# Reading a minibinder's interface with dipicolinate synthase subunit A

The target is subunit A of dipicolinate synthase from Rhodopseudomonas, or possibly one domain of it.

Target sequence: MGPAHQEANGRIAVCVVGDGDVVVQLLERLANMGVRVHATADTIDDYSVLERIGAVPHRFEDMPAVAAGIDLLISTSFSRPIGATVLARLPESAVVIDLAGPPGSVDFEVAQRLARRAIWEPPVDGRFDASWRSVADQIEKL

The starting design is a helical minibinder of 71 residues.

Starting sequence: DRARLALDSLRRLARDGRFNPAERKNLKLYFDRLSDEGARRVVRFARREAKSDPDFKEFYRDVKKRLARRR

Predicted complex (target, then binder):
């Protein structure tokens, strides 16, 4: 999808950073919410899944370039950390949700210094339903 | 069970020998979410690791102080 196909109706853009089963489950739920979905992708299989649901794939290394268009950034793994280079490029109104368990995946000190809203919702007992509820609540507030 | 998640993370960080400043800062934030019992478990673990690991010595000092302030 090229930049010229951006929705004129102002649908929010949600980006999921990370890998693994939590990302797949998030993408399945997000696809049903009428938001614009972006996600990091590393493998051909990742790209295939994203294309099938109409999501836009990105390499993790490209996140600084992508950040400016994102209203909600969901980070899922400490192996894909979100630091100053991404946080500084987010719109001022954007929300960041960190769903990783400790030690987290977002640099919260930097987010605070940049006046970016960053919420840490670590999983409790690995339940996806709690993670999804947190995400859905933020989408409704945007 | 936030305590279990924190302890699992701390055990991994101790084993790998890489407990960097950003991780220490985030884990102090997470520590503030623990119950008093969970916090005591984390402090006890950090004390043990601090005997041989300077990064844990710093972390232990900080969480011990935070636990004491809860009273």
């Amino acid at each position: 999808m090229g930049p010229a196909h951006q929705e004129a109706n102002g649908r929010i853009a949600v980006c999921v950073v990370g890998d693994g089963d939590v990302v797949v489950q998030l993408l399945e739920r997000l696809a049903n919410m009428g938001v614009r979905v972006h996600a990091t992708a590393d493998t051909i299989d990742d790209y295939s899944v994203l294309e099938r649901i109409g999501a836009v794939p990105h390499r993790f290394e490209d996140m600084p370039a992508v950040a400016a268009g994102i209203d909600l950034l969901i980070s899922t793994s400490f192996s894909r950390p979100i630091g100053a280079t991404v946080l500084a490029r987010l719109p001022e109104s954007a929300v960041v949700i960190d769903l990783a368990g400790p030690p987290g995946s977002v640099d919260f000190e930097v987010a605070q210094r940049l006046a970016r809203r960053a919420i840490w919702e670590p999983p409790v007992d690995g339940r996806f339903d709690a993670s999804w509820r947190s995400v859905a609540d933020q989408i409704e507030k945007l | 069970d936030r305590a279990r998640l924190a302890l699992d993370s701390l055990r991994r960080l101790a084993r790998d020998g890489r407990f960097n400043p950003a991780e220490r800062k985030n884990l102090k934030l997470y520590f503030d979410r623990l119950s008093d019992e969970g916090a005591r478990r984390v402090v006890r673990f950090a004390r043990r690791e601090a005997k041989s690991d300077p990064d844990f010595k710093e972390f232990y000092r900080d969480v011990k102080k935070r636990l004491a302030r809860r009273r």

The site on the target includes a loop carrying P102 and P103, a strand carrying W120, and a helix carrying E109. The binder meets it with helices 1 and 2. Every structure and binding effect here is computed, and however plausible, none has been measured.

Each design makes one mutation in the incumbent, the best binder so far, and is compared with it.

## Helix 2 and its surroundings

Problem: Binder R33, on helix 2, packs against target W120 and hydrogen-bonds to its backbone. Would you expect R33L to destabilise the complex?

Solution: Yes, the predicted destabilisation is large, and no reliable binding pose emerges. Leucine's side chain cannot donate a hydrogen bond, which may explain the loss.

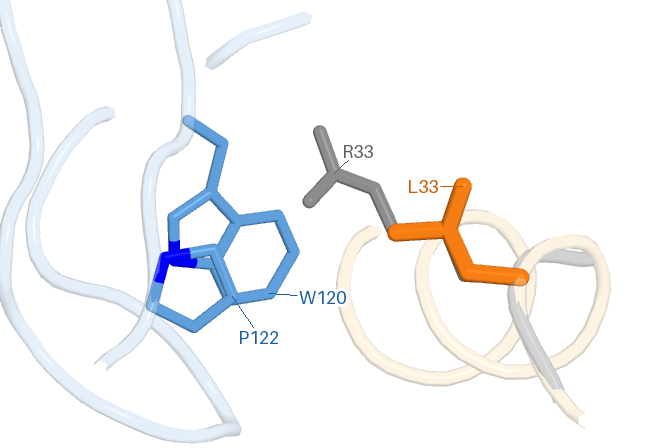
R33L, overlaid on the incumbent's pose near W120 and P122, with the old side chain gray, the new one orange and target residues blue. Only one of the repeated predictions is pictured each time, with dashes for its possible hydrogen bonds; the discussion ignores those that don't recur across predictions.

Problem: Binder E23, also on helix 2, rests against target P103. If you don't mind my asking, does E23H weaken the binder's hold?

Solution: Yes, the modelled hold is much weaker, and the binder's placement becomes uncertain. A ring may fit this spot less well than flexible glutamate.

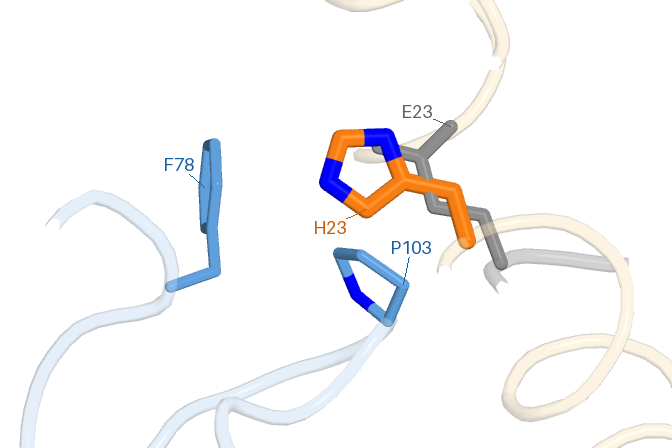
E23H beside target F78 and P103.

Problem: Binder R44, on helix 3, has no steady contact with the target. Does R44A disrupt association?

Solution: No, predicted association is about the same. Alanine also stays clear of the target, so there is probably little to lose. The incumbent stays.

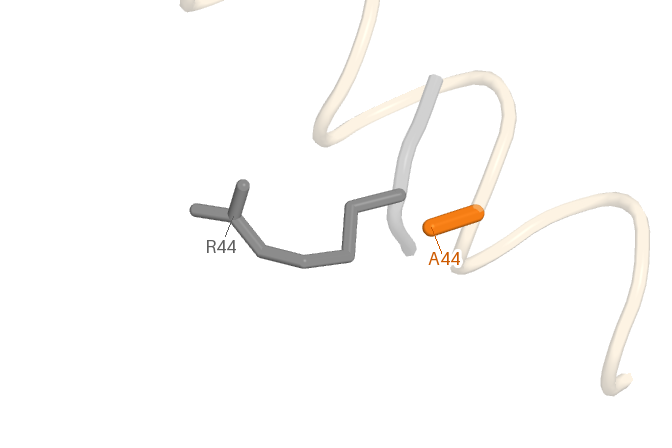
R44A, with no target residue close enough to draw.

Problem: Binder P21, early in helix 2, makes no lasting target contact. I'm tempted to drop P21R from the panel. Would that mean missing a better binder?

Solution: Yes, keep it: it is predicted to bind better and becomes the incumbent. R21 forms a salt bridge with target E109, which apparently outweighs the like charge of nearby target R113.

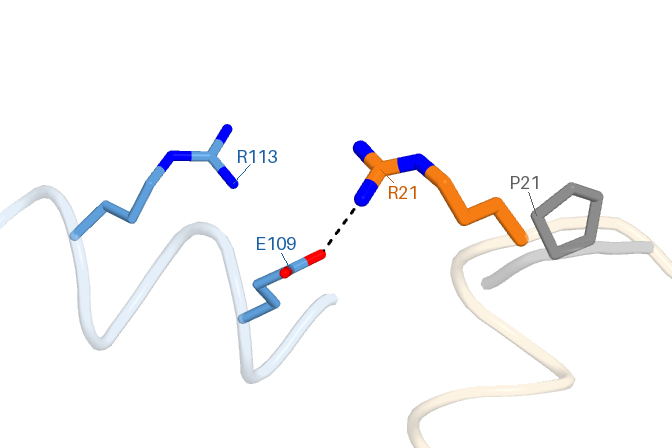
P21R with target E109 and R113.

Problem: Back to binder E23, against target P103. Sorry to bother you, but is E23L favourable for binding?

Solution: No, it is computed to be very unfavourable, with no dependable pose. Since histidine and leucine both fare badly, glutamate's charge or shape may matter, though packing on P103 alone does not explain why.

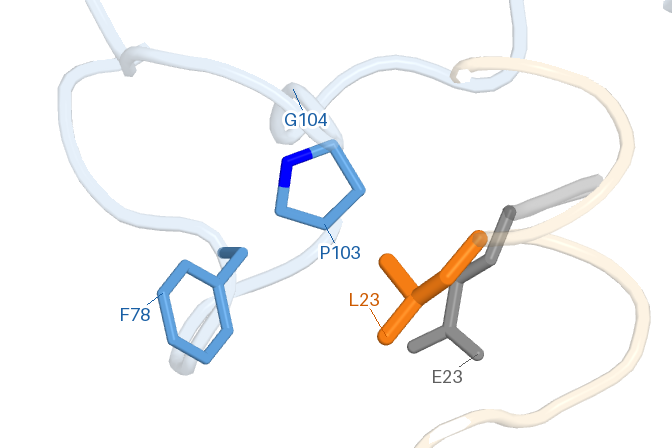
E23L near target F78, P103 and G104.

Problem: In this incumbent, binder R33 still hydrogen-bonds to the target's W120 backbone, but packs against P122. What does R33K do to the interaction?

Solution: It loosens the predicted interaction. K33 makes no steady contact, and binder Y30 loses its packing on P122. Positive charge alone seems insufficient: arginine's reach and broad hydrogen-bonding tip probably supply what both lysine and leucine lack.

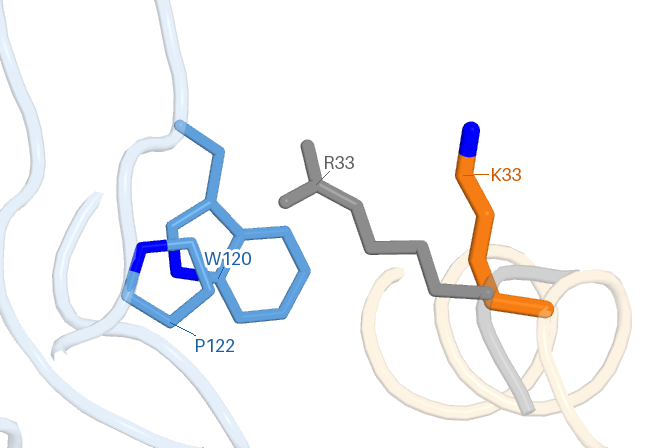
R33K beside target W120 and P122.

## Helix 1 and the edges of the interface

Problem: Binder R12, on helix 1, lies against target F78. Would you expect R12L to destabilise the complex?

Solution: Yes, the complex is predicted to be less stable. L12 loses touch with F78, and binder Y30 and R33 both come away from target P122. Leucine suits aromatic neighbours in general, but may be too short here.

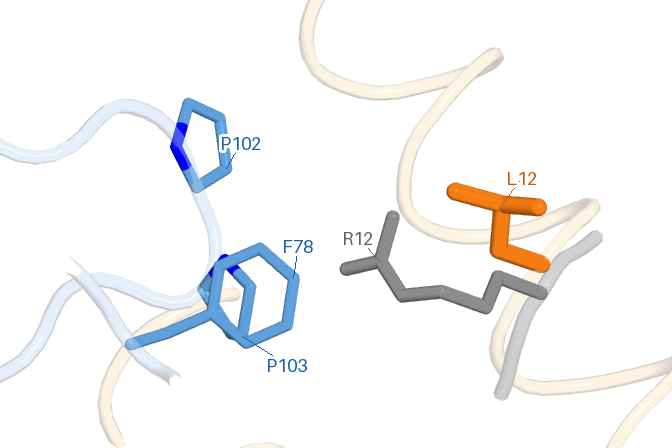
R12L with target F78, P102 and P103.

Problem: Binder R2, near the start of helix 1, only grazes target V124. May I ask whether R2A reduces the hold?

Solution: Yes, the computed hold falls sharply, and no convincing pose is found. So faint a contact does not account for so large an effect.

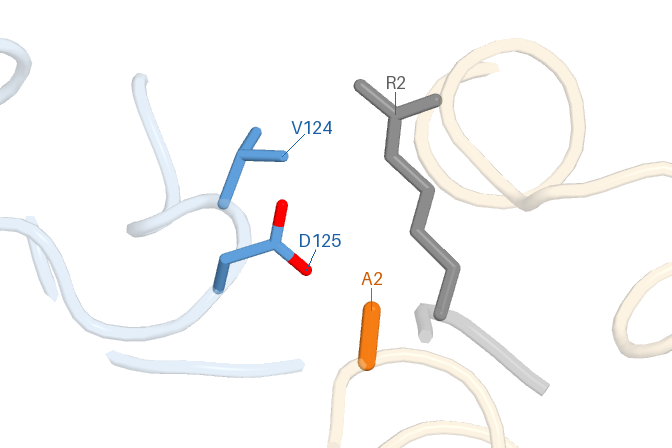
R2A near target V124 and D125.

Problem: Binder L29, on helix 2, lightly brushes target F108 and W120. Does L29Y disrupt association?

Solution: Yes, predicted association is badly disrupted, leaving the pose unresolved. Tyrosine could in principle stack with these aromatic residues, but the space may be too tight for its ring and hydroxyl.

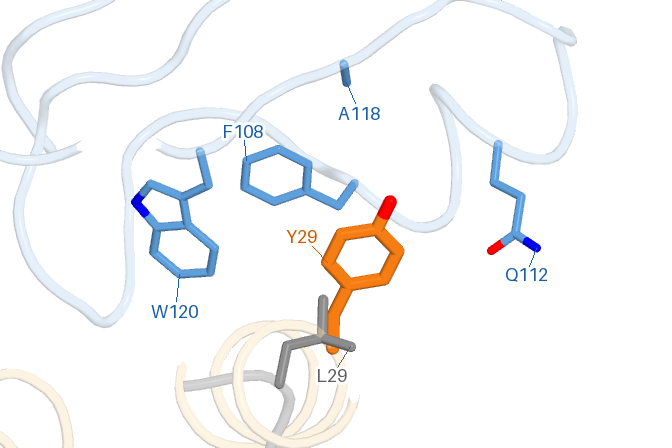
L29Y among target F108, Q112, A118 and W120.

Problem: Binder E37, on helix 3, has no persistent target contact. Would dropping E37A from the panel mean missing a better binder?

Solution: No, it is predicted to bind about the same. A37 makes no steady contact either, suggesting that this position contributes little. The incumbent stays.

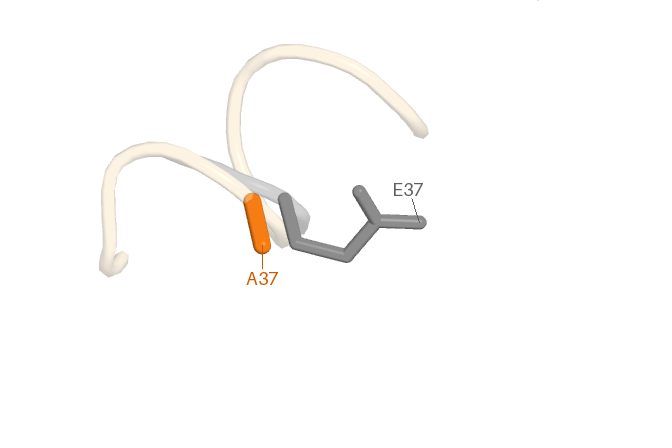
E37A, with no target residue within drawing range.

Problem: Binder R2, again, just skims target V124. Could you say whether R2H is a favourable change?

Solution: No, the prediction is unfavourable. H2 still skims V124, while binder N26 gains packing on target F108 and binder R33 loses it on P122. Both replacements remove arginine's length and firm positive charge, so either could matter, but the contacts leave this open.

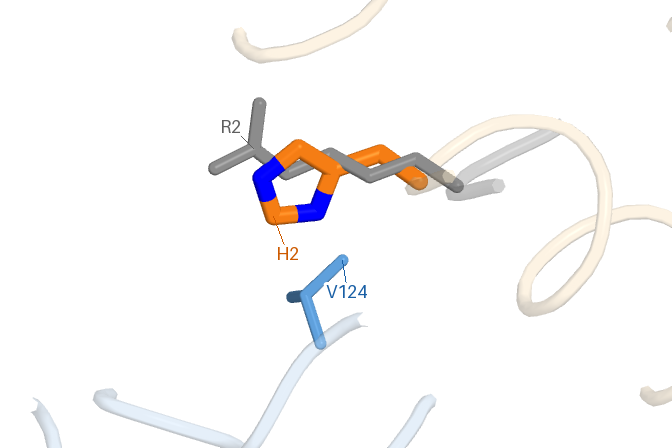
R2H beside target V124.

## Around the proline pair

Problem: Binder L27, on helix 2, sits against target P102 and P103. What does L27K do to the interaction?

Solution: It greatly loosens the modelled interaction, and no trustworthy pose remains. The proline rings offer a nonpolar surface, where burying a charged amine is probably costly.

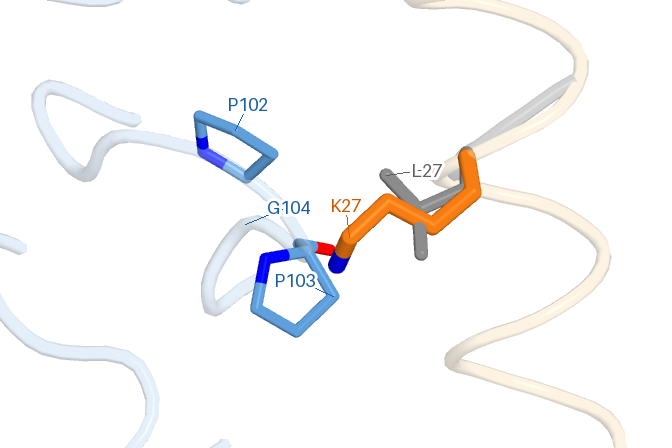
L27K, overlaid on the incumbent's pose near target P102, P103 and G104.

Problem: Binder R12 leans on target F78. Would you expect R12E to destabilise the complex?

Solution: Yes, computed stability declines. As with leucine, the F78 contact disappears and binder Y30 and R33 lose their packing on target P122. The shared pattern suggests that losing arginine's long contact with the ring shifts the binder as a whole.

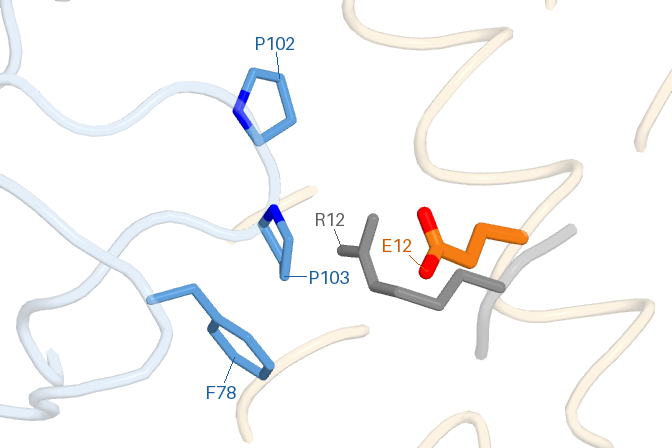
R12E with target F78, P102 and P103.

Problem: Binder L27 covers target P102 and P103. I hope you don't mind my asking, but does L27M reduce the hold?

Solution: No, the predicted hold becomes firmer, and this design is the new incumbent. M27 touches the same prolines, so no new contact explains the gain. Methionine may mould to the rings better than branched leucine while, unlike lysine, staying nonpolar.

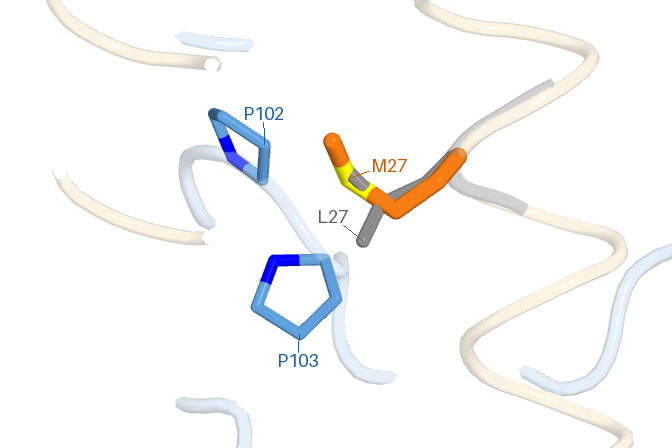
L27M against target P102 and P103.

Problem: Binder D16, on helix 1, has no regular contact with the target. Does D16E disrupt association?

Solution: No, modelled association is essentially unchanged. Glutamate keeps the charge and still makes no steady contact, so the incumbent stays.

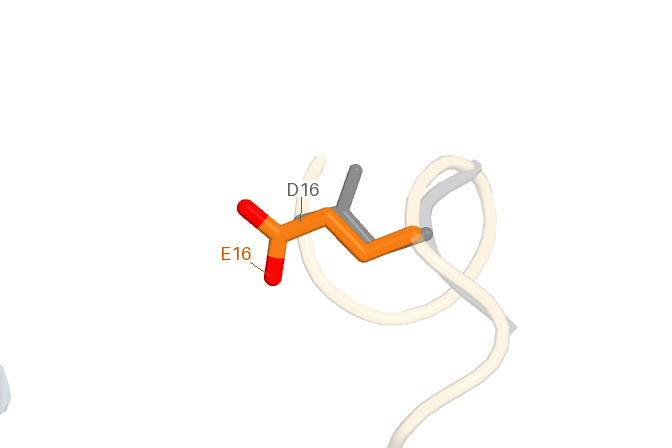
D16E, with no target residue near enough to show.

Problem: Binder Y30, on helix 2, nestles against target P102, W120 and P122. I'm tempted to drop Y30R. Would I miss a better binder?

Solution: No, drop it: predicted binding declines steeply, and the binder cannot be placed with confidence. Tyrosine's flat ring likely suits this cluster of proline and tryptophan rings far better than a flexible, charged chain.

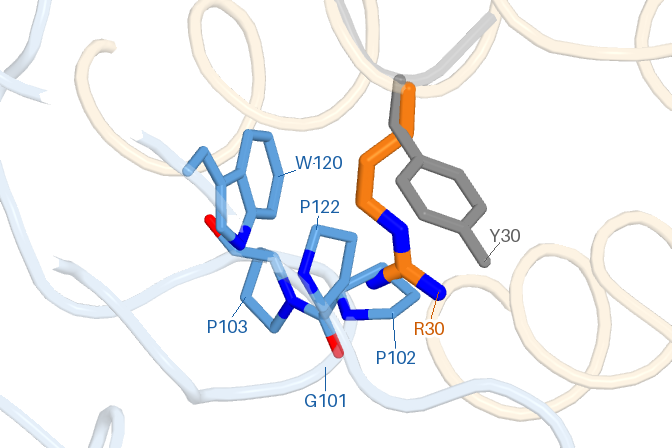
Y30R, overlaid on the incumbent's pose near target G101, P102, P103, W120 and P122.

## Facing the target helix

Problem: Binder K25, on helix 2, packs against target E109 and forms a salt bridge with it. Sorry to trouble you, but is K25F favourable?

Solution: Yes, it is predicted to be highly favourable, and it takes over as incumbent. F25 gives up the salt bridge but packs against target F108, E109 and Q112. That broader contact is probably worth more than an exposed charge pair, especially with binder R21 available to partner E109.

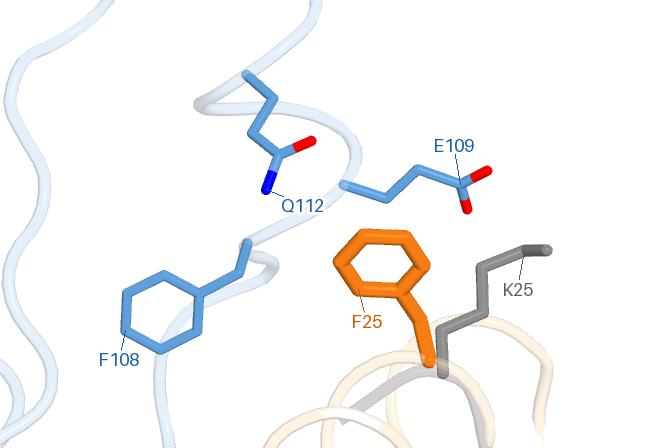
K25F with target F108, E109 and Q112.

Problem: Binder F25 spans target F108, E109 and Q112. Say what F25L does to the interaction.

Solution: It loosens the computed interaction greatly. L25 keeps only the E109 contact. Being hydrophobic is apparently not enough, and the ring's size and flat face seem necessary to cover the patch.

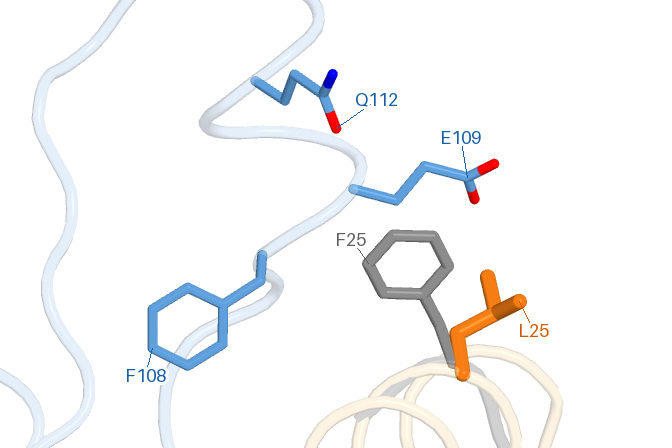
F25L with target F108, E109 and Q112.

## What this target wants

The best design overall carries P21R, L27M and K25F. It is predicted to bind far better than the start, with a confidently modelled interface.

Final sequence: DRARLALDSLRRLARDGRFNRAERFNMKLYFDRLSDEGARRVVRFARREAKSDPDFKEFYRDVKKRLARRR

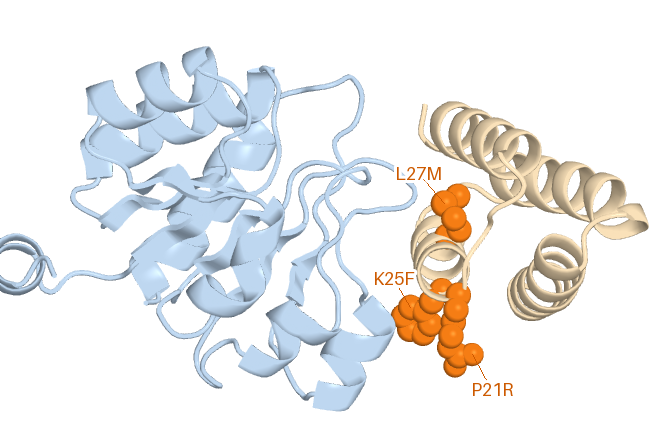
The final complex, with the target pale blue, the binder pale orange and the side chains that differ from the start as orange spheres.

The predictions favor an interface carried mainly by binder helix 2. They prefer phenylalanine at 25 against the target helix, flexible nonpolar methionine at 27 on the proline pair, and tyrosine at 30 among target P102, W120 and P122. At 29, leucine beats bulkier tyrosine beside target F108 and W120.

Around this core, they favor arginine at binder position 21 for target E109, at 33 for the W120 backbone, and at 12 for F78. Binder R2 and E23 are also worth keeping, for less clear reasons. Binder S9 and N26 hydrogen-bond to the backbone of the proline-bearing loop, and L5 packs against target P102, though these positions are untested.

The changes tried at binder positions 16, 37 and 44 make little predicted difference. The ones to avoid, by these predictions, are positive charge at 27 or 30, shorter replacements for the interface arginines, and leucine in place of the ring at 25.